# Designing a nanobody against an Lrp/AsnC ligand binding domain

The target is an Lrp/AsnC ligand binding domain-containing protein from a Paracoccaceae bacterium.

Target sequence: MHCVFVQFRCTPGRTYEVATAIYDREIVSELFSTSGEWDLIAKVYVPDGADIGHYLSENLFDVPGISRTLTTMTFKAF

Starting nanobody, numbered sequentially along the chain: QVQLVESGGGLVQAGGSLRLSCAASGFTSSIISMHWYRQAPGKEREWVAAINWRKGSTHYADSVKGRFTISRDNAKNTVYLQMNSLKPEDTAVYYCNVQVLIDPLEMDSYWGQGTQVTVSS

The two are predicted to dock like this:
Amino acid sequence: MHCVFVQFRCTPGRTYEVATAIYDREIVSELFSTSGEWDLIAKVYVPDGADIGHYLSENLFDVPGISRTLTTMTFKAF
Amino acid sequence: QVQLVESGGGLVQAGGSLRLSCAASGFTSSIISMHWYRQAPGKEREWVAAINWRKGSTHYADSVKGRFTISRDNAKNTVYLQMNSLKPEDTAVYYCNVQVLIDPLEMDSYWGQGTQVTVSS
């Protein structure tokens, strides 16, 4: 498993709906609302050898109300 | 530049059917999903249906389940919405929305200009 963080920008006024739908996909280990230009951040474990963009697209990004995402790769947990 | 062209709207009697199309072009990246939304006069835009591009899995709002069917033609980068058993409350401008993986780590979304659907009683 490989850990990535995904930041989401949501349609204005719909962040709670989007967060519930993202969490219900049951692939997100932690999900937080955030300040700044992004509305949510999720911690996601991706199977080793999977195409990260396709994995997230197939399982997460088709939730209604997500307008943009940015995935941040990680290398080492301390 | 990403472009979305909706078509197939029009005037139809209650109980009738329409098929909407939305063709996507102007991108060099993978489509993640395509969605239909609608907005009636004086109301907020509401989500109607979605299709995951690679898996083909479909999802519907409760208000349209059993009456509307979303489908795709991957070769034409086109999504369809088959609307059956139409009711006056389905009257709205229908918008196409596409989510695109613009690089391996970033997704963005784009909107069409909309197509009017009017259902008379």

Every structure and binding effect here is a computer prediction, and none has been measured.

## The CDR loops and the target's helical edge

What does I32L+A50L+Q99F do to the starting design, our first template? Predicted affinity stays about level. In CDR1, L32 keeps the packing on target S57 but trades target F61 for H54. In CDR2, L50 reaches target D62 and V63, where alanine only grazed D62. In CDR3, F99 rests on target I66 but cannot make glutamine's hydrogen bonds to the backbone of F61 and I66. Nearby, binder R54 gains a salt bridge to target D51, while binder N52 loses its hydrogen bond to target D62. Gains and losses may cancel, and the template stays.

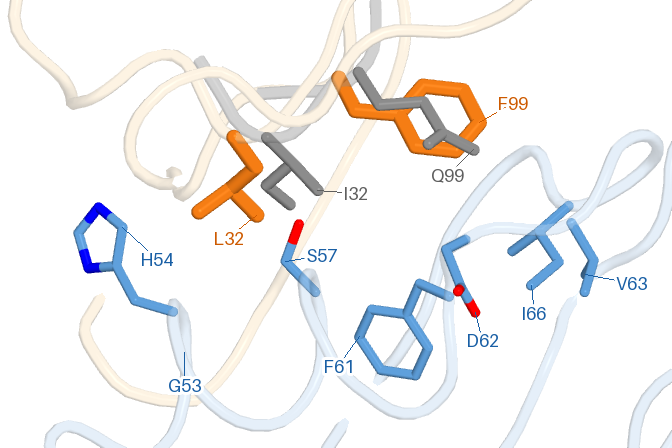
I32L and Q99F near target H54, S57, F61 and I66, with old side chains in gray, new ones in orange and target residues in blue. The close-ups each come from a single predicted structure, whose polar contacts are dashed; the text counts only contacts that most of the models share.

Does I102L in CDR3 make a difference? It is expected to have little effect. Neither isomer makes lasting contact with the target, so this candidate is set aside.

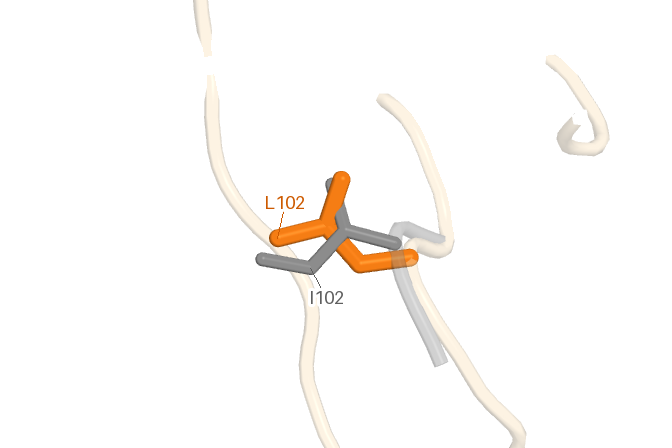
I102L, with no target residue near enough to draw.

How does N52L+D108G+S109Q fare? Predicted affinity decreases sharply, and the complex can no longer be modelled with confidence. In the template, N52 in CDR2 hydrogen-bonds to target D62 and the backbone of S57 and E58, which a leucine side chain cannot do. In CDR3, D108 forms a salt bridge with target R68, and S109 hydrogen-bonds to target S67. Any of these three polar attachments could account for the decline.

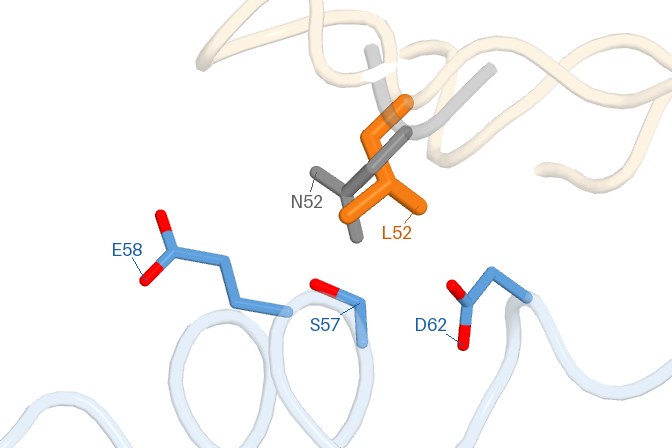
N52L beside target S57, E58 and D62.

## CDR3 along the target strand, and the neighbouring loops

What happens with L105A? This substitution is expected to hurt. Binder residue 105 still pairs its backbone with target T71, but alanine is too short to cover T71 and M73 as leucine does. Side-chain packing appears to add something that backbone pairing alone does not supply, so L105 stays.

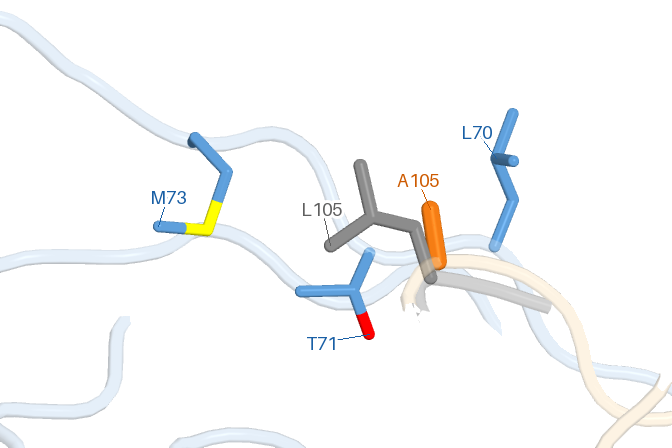
L105A beside target L70, T71 and M73.

What about I32F+R54H+L101F? Predicted affinity decreases greatly, with no reliable placement of the nanobody. In the template, I32 lies against target S57 and F61, and L101 against target G53. Phenylalanines may crowd these spots. Histidine at binder position 54 is also shorter than arginine and mostly neutral, a poor replacement in the salt bridge to target E58. The three effects cannot be separated.

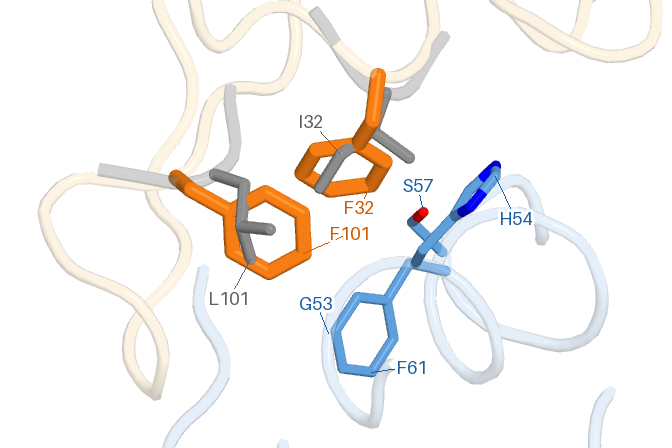
L101F and I32F near target G53, H54, S57 and F61.

How does R54K in CDR2 compare? Predicted affinity hardly moves. Lysine keeps the salt bridge to target E58 while giving up arginine's packing on target H54 and E58, which suggests that the charge matters more than that packing. The template keeps arginine.

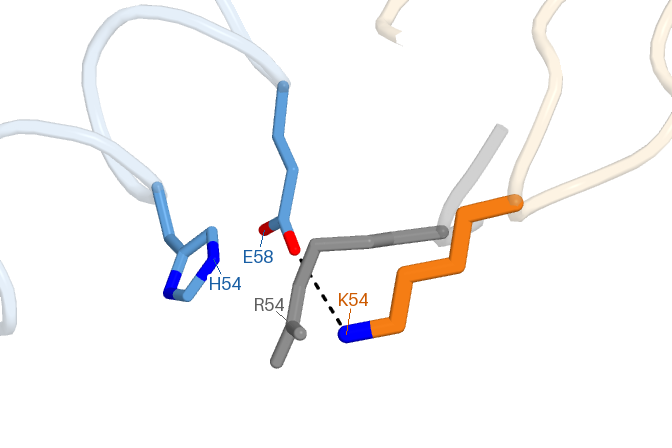
R54K beside target H54 and E58.

What does S109R do in CDR3? It is expected to hurt badly, and no trustworthy bound structure emerges. The template's serine sits close against target S67, pairing with it backbone to backbone and adding a side-chain hydrogen bond. A long, charged arginine probably cannot preserve that arrangement.

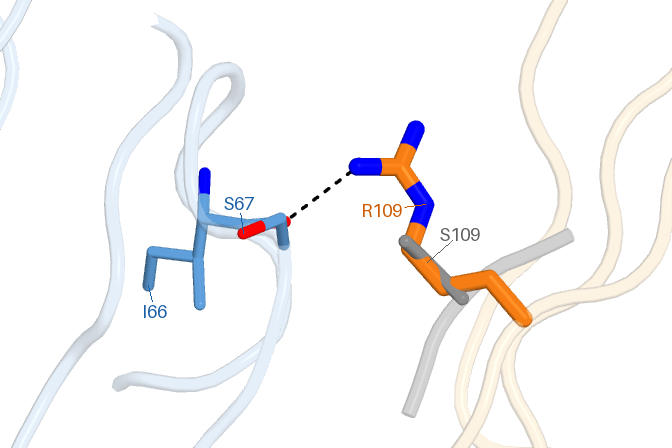
S109R beside target I66 and S67.

Where does S57T+Q99G+V100I lead? Predicted affinity increases greatly, and this candidate becomes the template. Binder positions 57 in CDR2 and 100 in CDR3 have no persistent target contact before or after, and G99 gives up glutamine's hydrogen bonds to the backbone of target F61 and I66. The contacts therefore do not explain the gain. Glycine might let CDR3 settle more comfortably, but no candidate tests these substitutions separately.

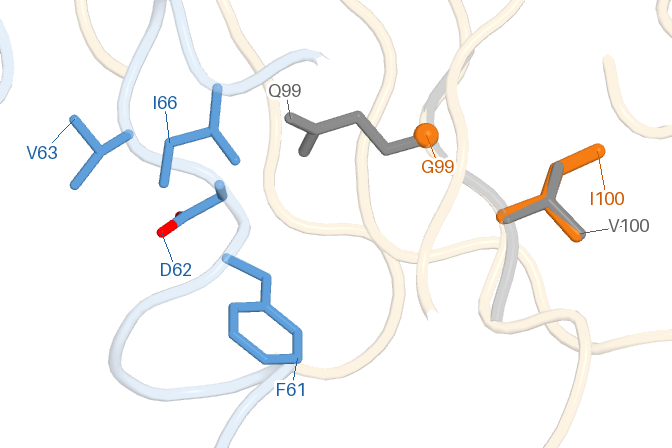
Q99G and V100I near target F61, D62, V63 and I66.

What is the effect of S109A on this template? Predicted affinity decreases steeply. Alanine retains the backbone pairing and packing with target S67, but lacks the hydroxyl that bonds to the S67 backbone. Binder L101 also loses its contact with target G53, and binder M107 its contact with target R68, although binder R54 gains a hydrogen bond to target H54. With both arginine and alanine faring poorly, the site seems to need a small side chain that can hydrogen-bond.

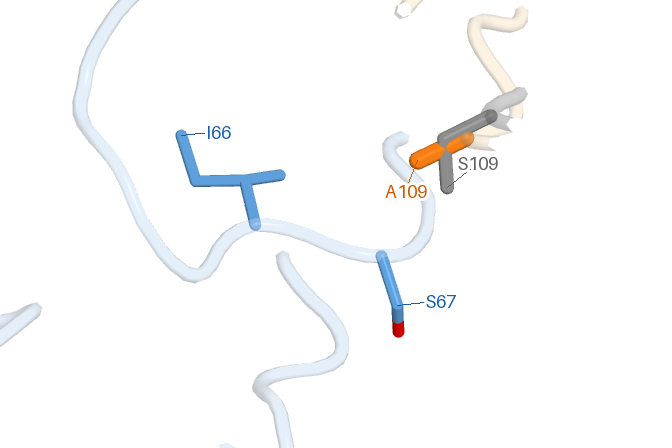
S109A beside target I66 and S67.

## CDR1 and CDR2 around the target helix

How does the interface respond to I32R? The substitution is expected to hurt severely, leaving the binding position uncertain. Isoleucine offers a compact, nonpolar surface to target S57 and F61. Arginine brings both extra length and a charge to that spot, and either could disrupt the fit.

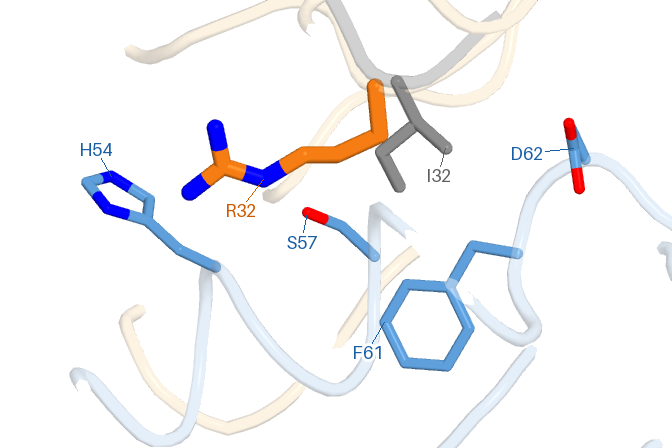
I32R near target H54, S57, F61 and D62.

And I32W? Predicted affinity again decreases by a large amount, without a dependable model of the complex. Tryptophan is uncharged and largely hydrophobic, so hydrophobicity alone is not enough beside target S57 and F61. Limited room would fit this result, the arginine result and the earlier candidate containing F32, while leucine was tolerated in combination. I32 stays in the template.

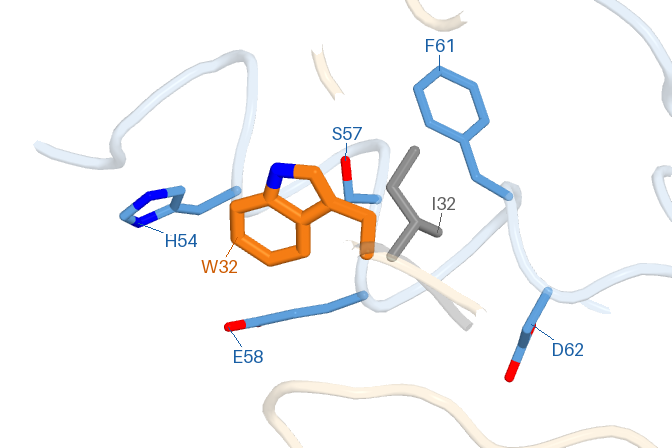
I32W near target H54, S57, E58, F61 and D62.

What comes of T58I in CDR2? It is expected to help, and it joins the template. Neither side chain at binder position 58 holds a contact with the target, but nearby binder R54 gains a hydrogen bond to target H54. An indirect adjustment of the loop is possible. That same bond appeared with S109A, however, so it is no guarantee of improvement.

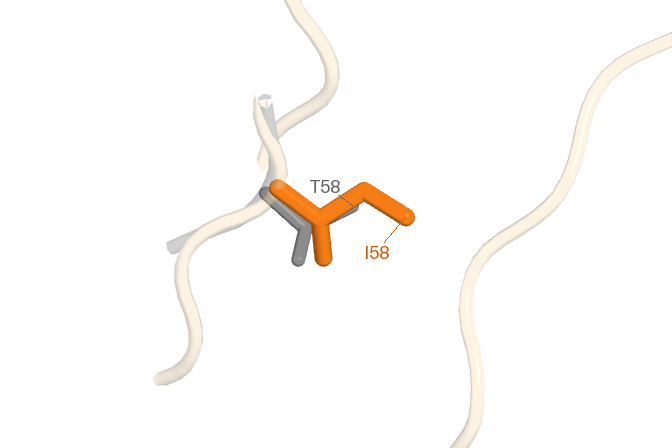
T58I, with no target residue within drawing range.

How does S30L+N52R+E106G perform? Predicted affinity decreases heavily, and the nanobody's placement becomes unreliable. The template's S30 only brushes target H54, but N52 is hydrogen-bonded to target S57, E58 and D62, and E106 forms a salt bridge with target R68. Glycine removes that charge, and arginine may be too long for asparagine's site despite the acidic neighbours. The cause could lie with any of the three.

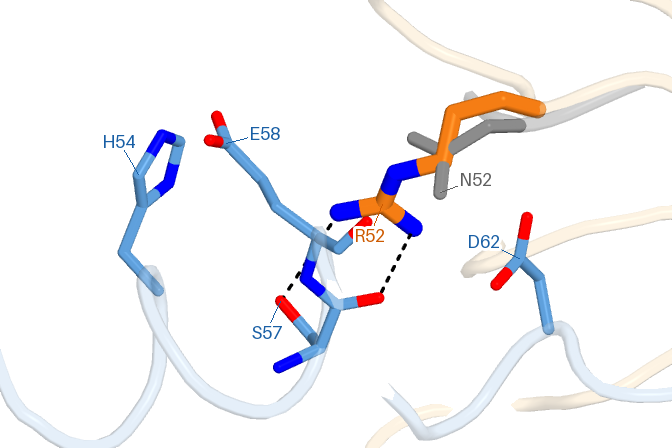
N52R near target H54, S57, E58 and D62.

Does S29D in CDR1 change anything? Predicted affinity is essentially unchanged. Neither serine nor aspartate engages the target steadily, so the added charge has no evident partner. The substitution is not kept here.

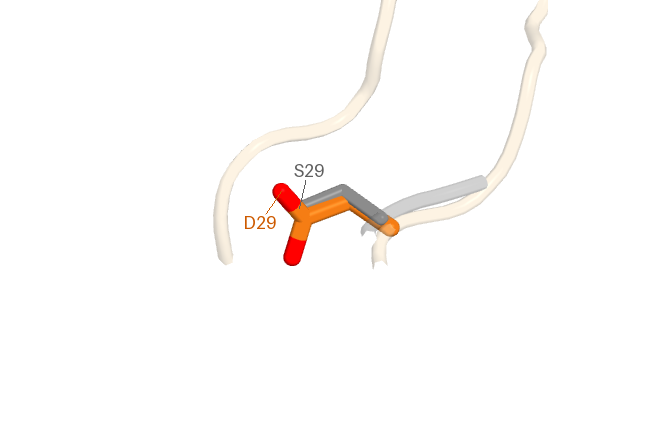
S29D, with no target residue close enough to show.

## The nonpolar patch and its polar rim

What follows from M107Q in CDR3? It is expected to hurt, so methionine stays. M107 pairs with the backbone of target T69 and packs against target F61, I66, R68 and T69. Glutamine keeps the backbone pairing and the packing on T69 but loses the rest. Although similar in length, its polar amide probably suits the nonpolar F61 and I66 less well than methionine's thioether.

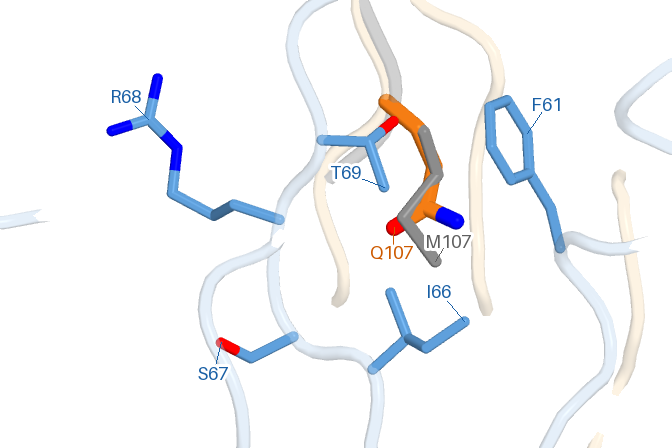
M107Q among target F61, I66, S67, R68 and T69.

What does S29D+S30D+I32V bring to CDR1? Predicted affinity increases, and all three substitutions enter the template. D30 hydrogen-bonds to target H54, which serine scarcely reached. V32 maintains the packing on target S57 and F61 with a smaller side chain, while D29 stays out of contact. Since S29D alone made little difference, positions 30 and 32 are the likelier sources, though their shares are unknown.

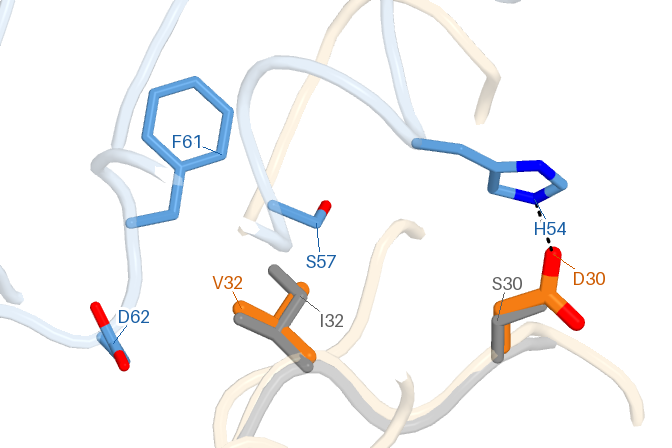
I32V and S30D near target H54, S57, F61 and D62.

How does D108H in CDR3 turn out? It is expected to be roughly neutral. In this template, D108 packs on target R68 without its original salt bridge. Histidine keeps the packing and adds a hydrogen bond, but binder E106 loses its own salt bridge to R68 and rests on target L70 instead. One interaction may simply replace another, and D108 is retained.

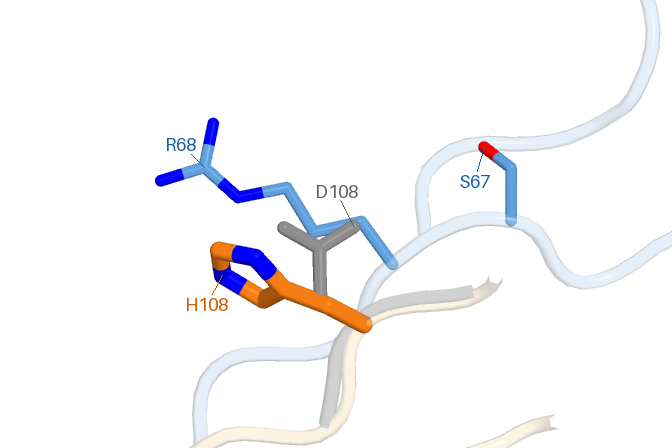
D108H beside target S67 and R68.

What is the result of D30E+V32I+L101I? Predicted affinity decreases markedly, although each substitution is conservative. E30 still hydrogen-bonds to target H54, and I32 still packs on target S57 and F61. The clearest change is in CDR3, where L101 lies on target G53 and F61 but I101 only skims target S57. Isoleucine branches closer to the backbone and may not reach the same surface. That makes L101I the leading suspect, though it is not tested alone.

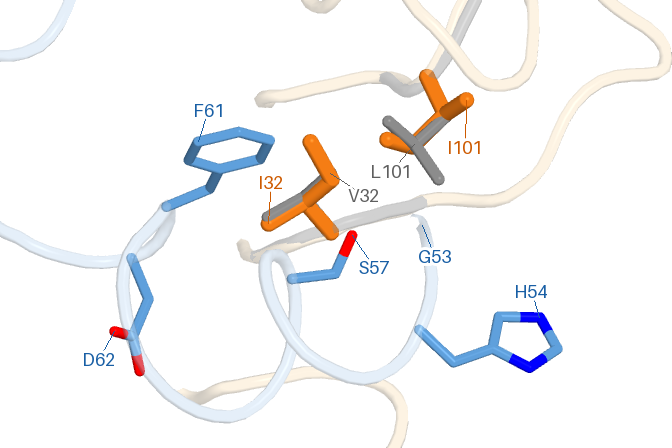
V32I and L101I near target G53, H54, S57 and F61.

How does N52S+H59E+L105V compare with the template? It is expected to hurt a great deal. In CDR2, S52 touches target D62 but loses asparagine's hydrogen bonds to target S57, E58 and D62. In CDR3, V105 holds on to target T71 but falls short of M73. Binder E59 does form a salt bridge with target R25, which histidine hardly reached, but any benefit seems outweighed by the losses. The template stays.

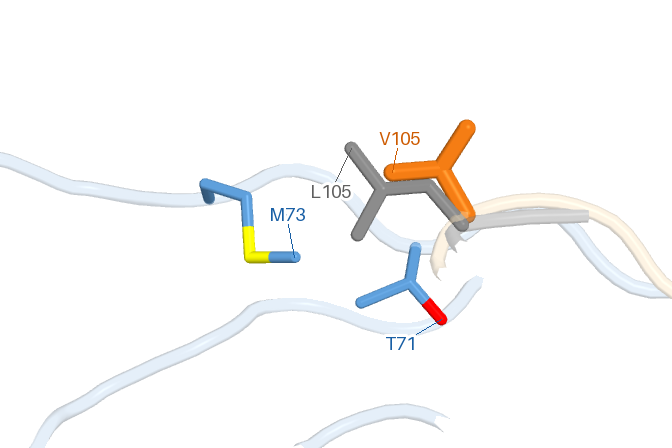
L105V beside target T71 and M73.

## What the target asks of a binder

The best design carries S29D+S30D+I32V+S57T+T58I+Q99G+V100I. Its interface is modelled with confidence, and its predicted affinity is far above that of the starting nanobody.

Final sequence: QVQLVESGGGLVQAGGSLRLSCAASGFTDDIVSMHWYRQAPGKEREWVAAINWRKGTIHYADSVKGRFTISRDNAKNTVYLQMNSLKPEDTAVYYCNVGILIDPLEMDSYWGQGTQVTVSS

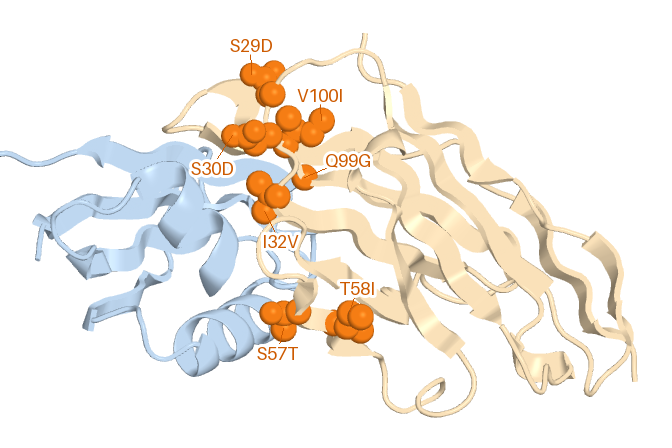
The whole final complex, with the target in pale blue, the binder in pale orange and side chains that differ from the start as orange spheres.

Along the target strand, the predictions favor CDR3 backbone pairing with S67, T69 and T71, supported by well-matched side chains. Single substitutions give the firmest evidence: the binder does best with serine's small hydroxyl at 109, a flexible nonpolar methionine at 107 against target F61 and I66, and a leucine at 105 long enough to reach target M73. Binder E106 and D108 meet target R68, with histidine tolerated at 108.

Around the target helix, the predictions favor a compact aliphatic residue at binder position 32 and a positive charge at 54 facing target E58. Evidence from combined substitutions also supports binder L101 against target G53 and F61, binder N52 with its hydrogen bonds, and binder D30 beside target H54. In the modelled framework, Y37 bonds to the backbone of target G65, W47 covers target P64, and E44 and R45 engage target R14, though none of these is varied.

The predictions argue against bulky residues at 32, a shortened side chain at 105, a polar amide at 107, and replacing S109 or, less certainly, N52. They also favor keeping T57, G99 and I100 as a group, along with I58. These binder residues improve predicted affinity without steady target contacts, so positions away from the contact surface deserve attention too.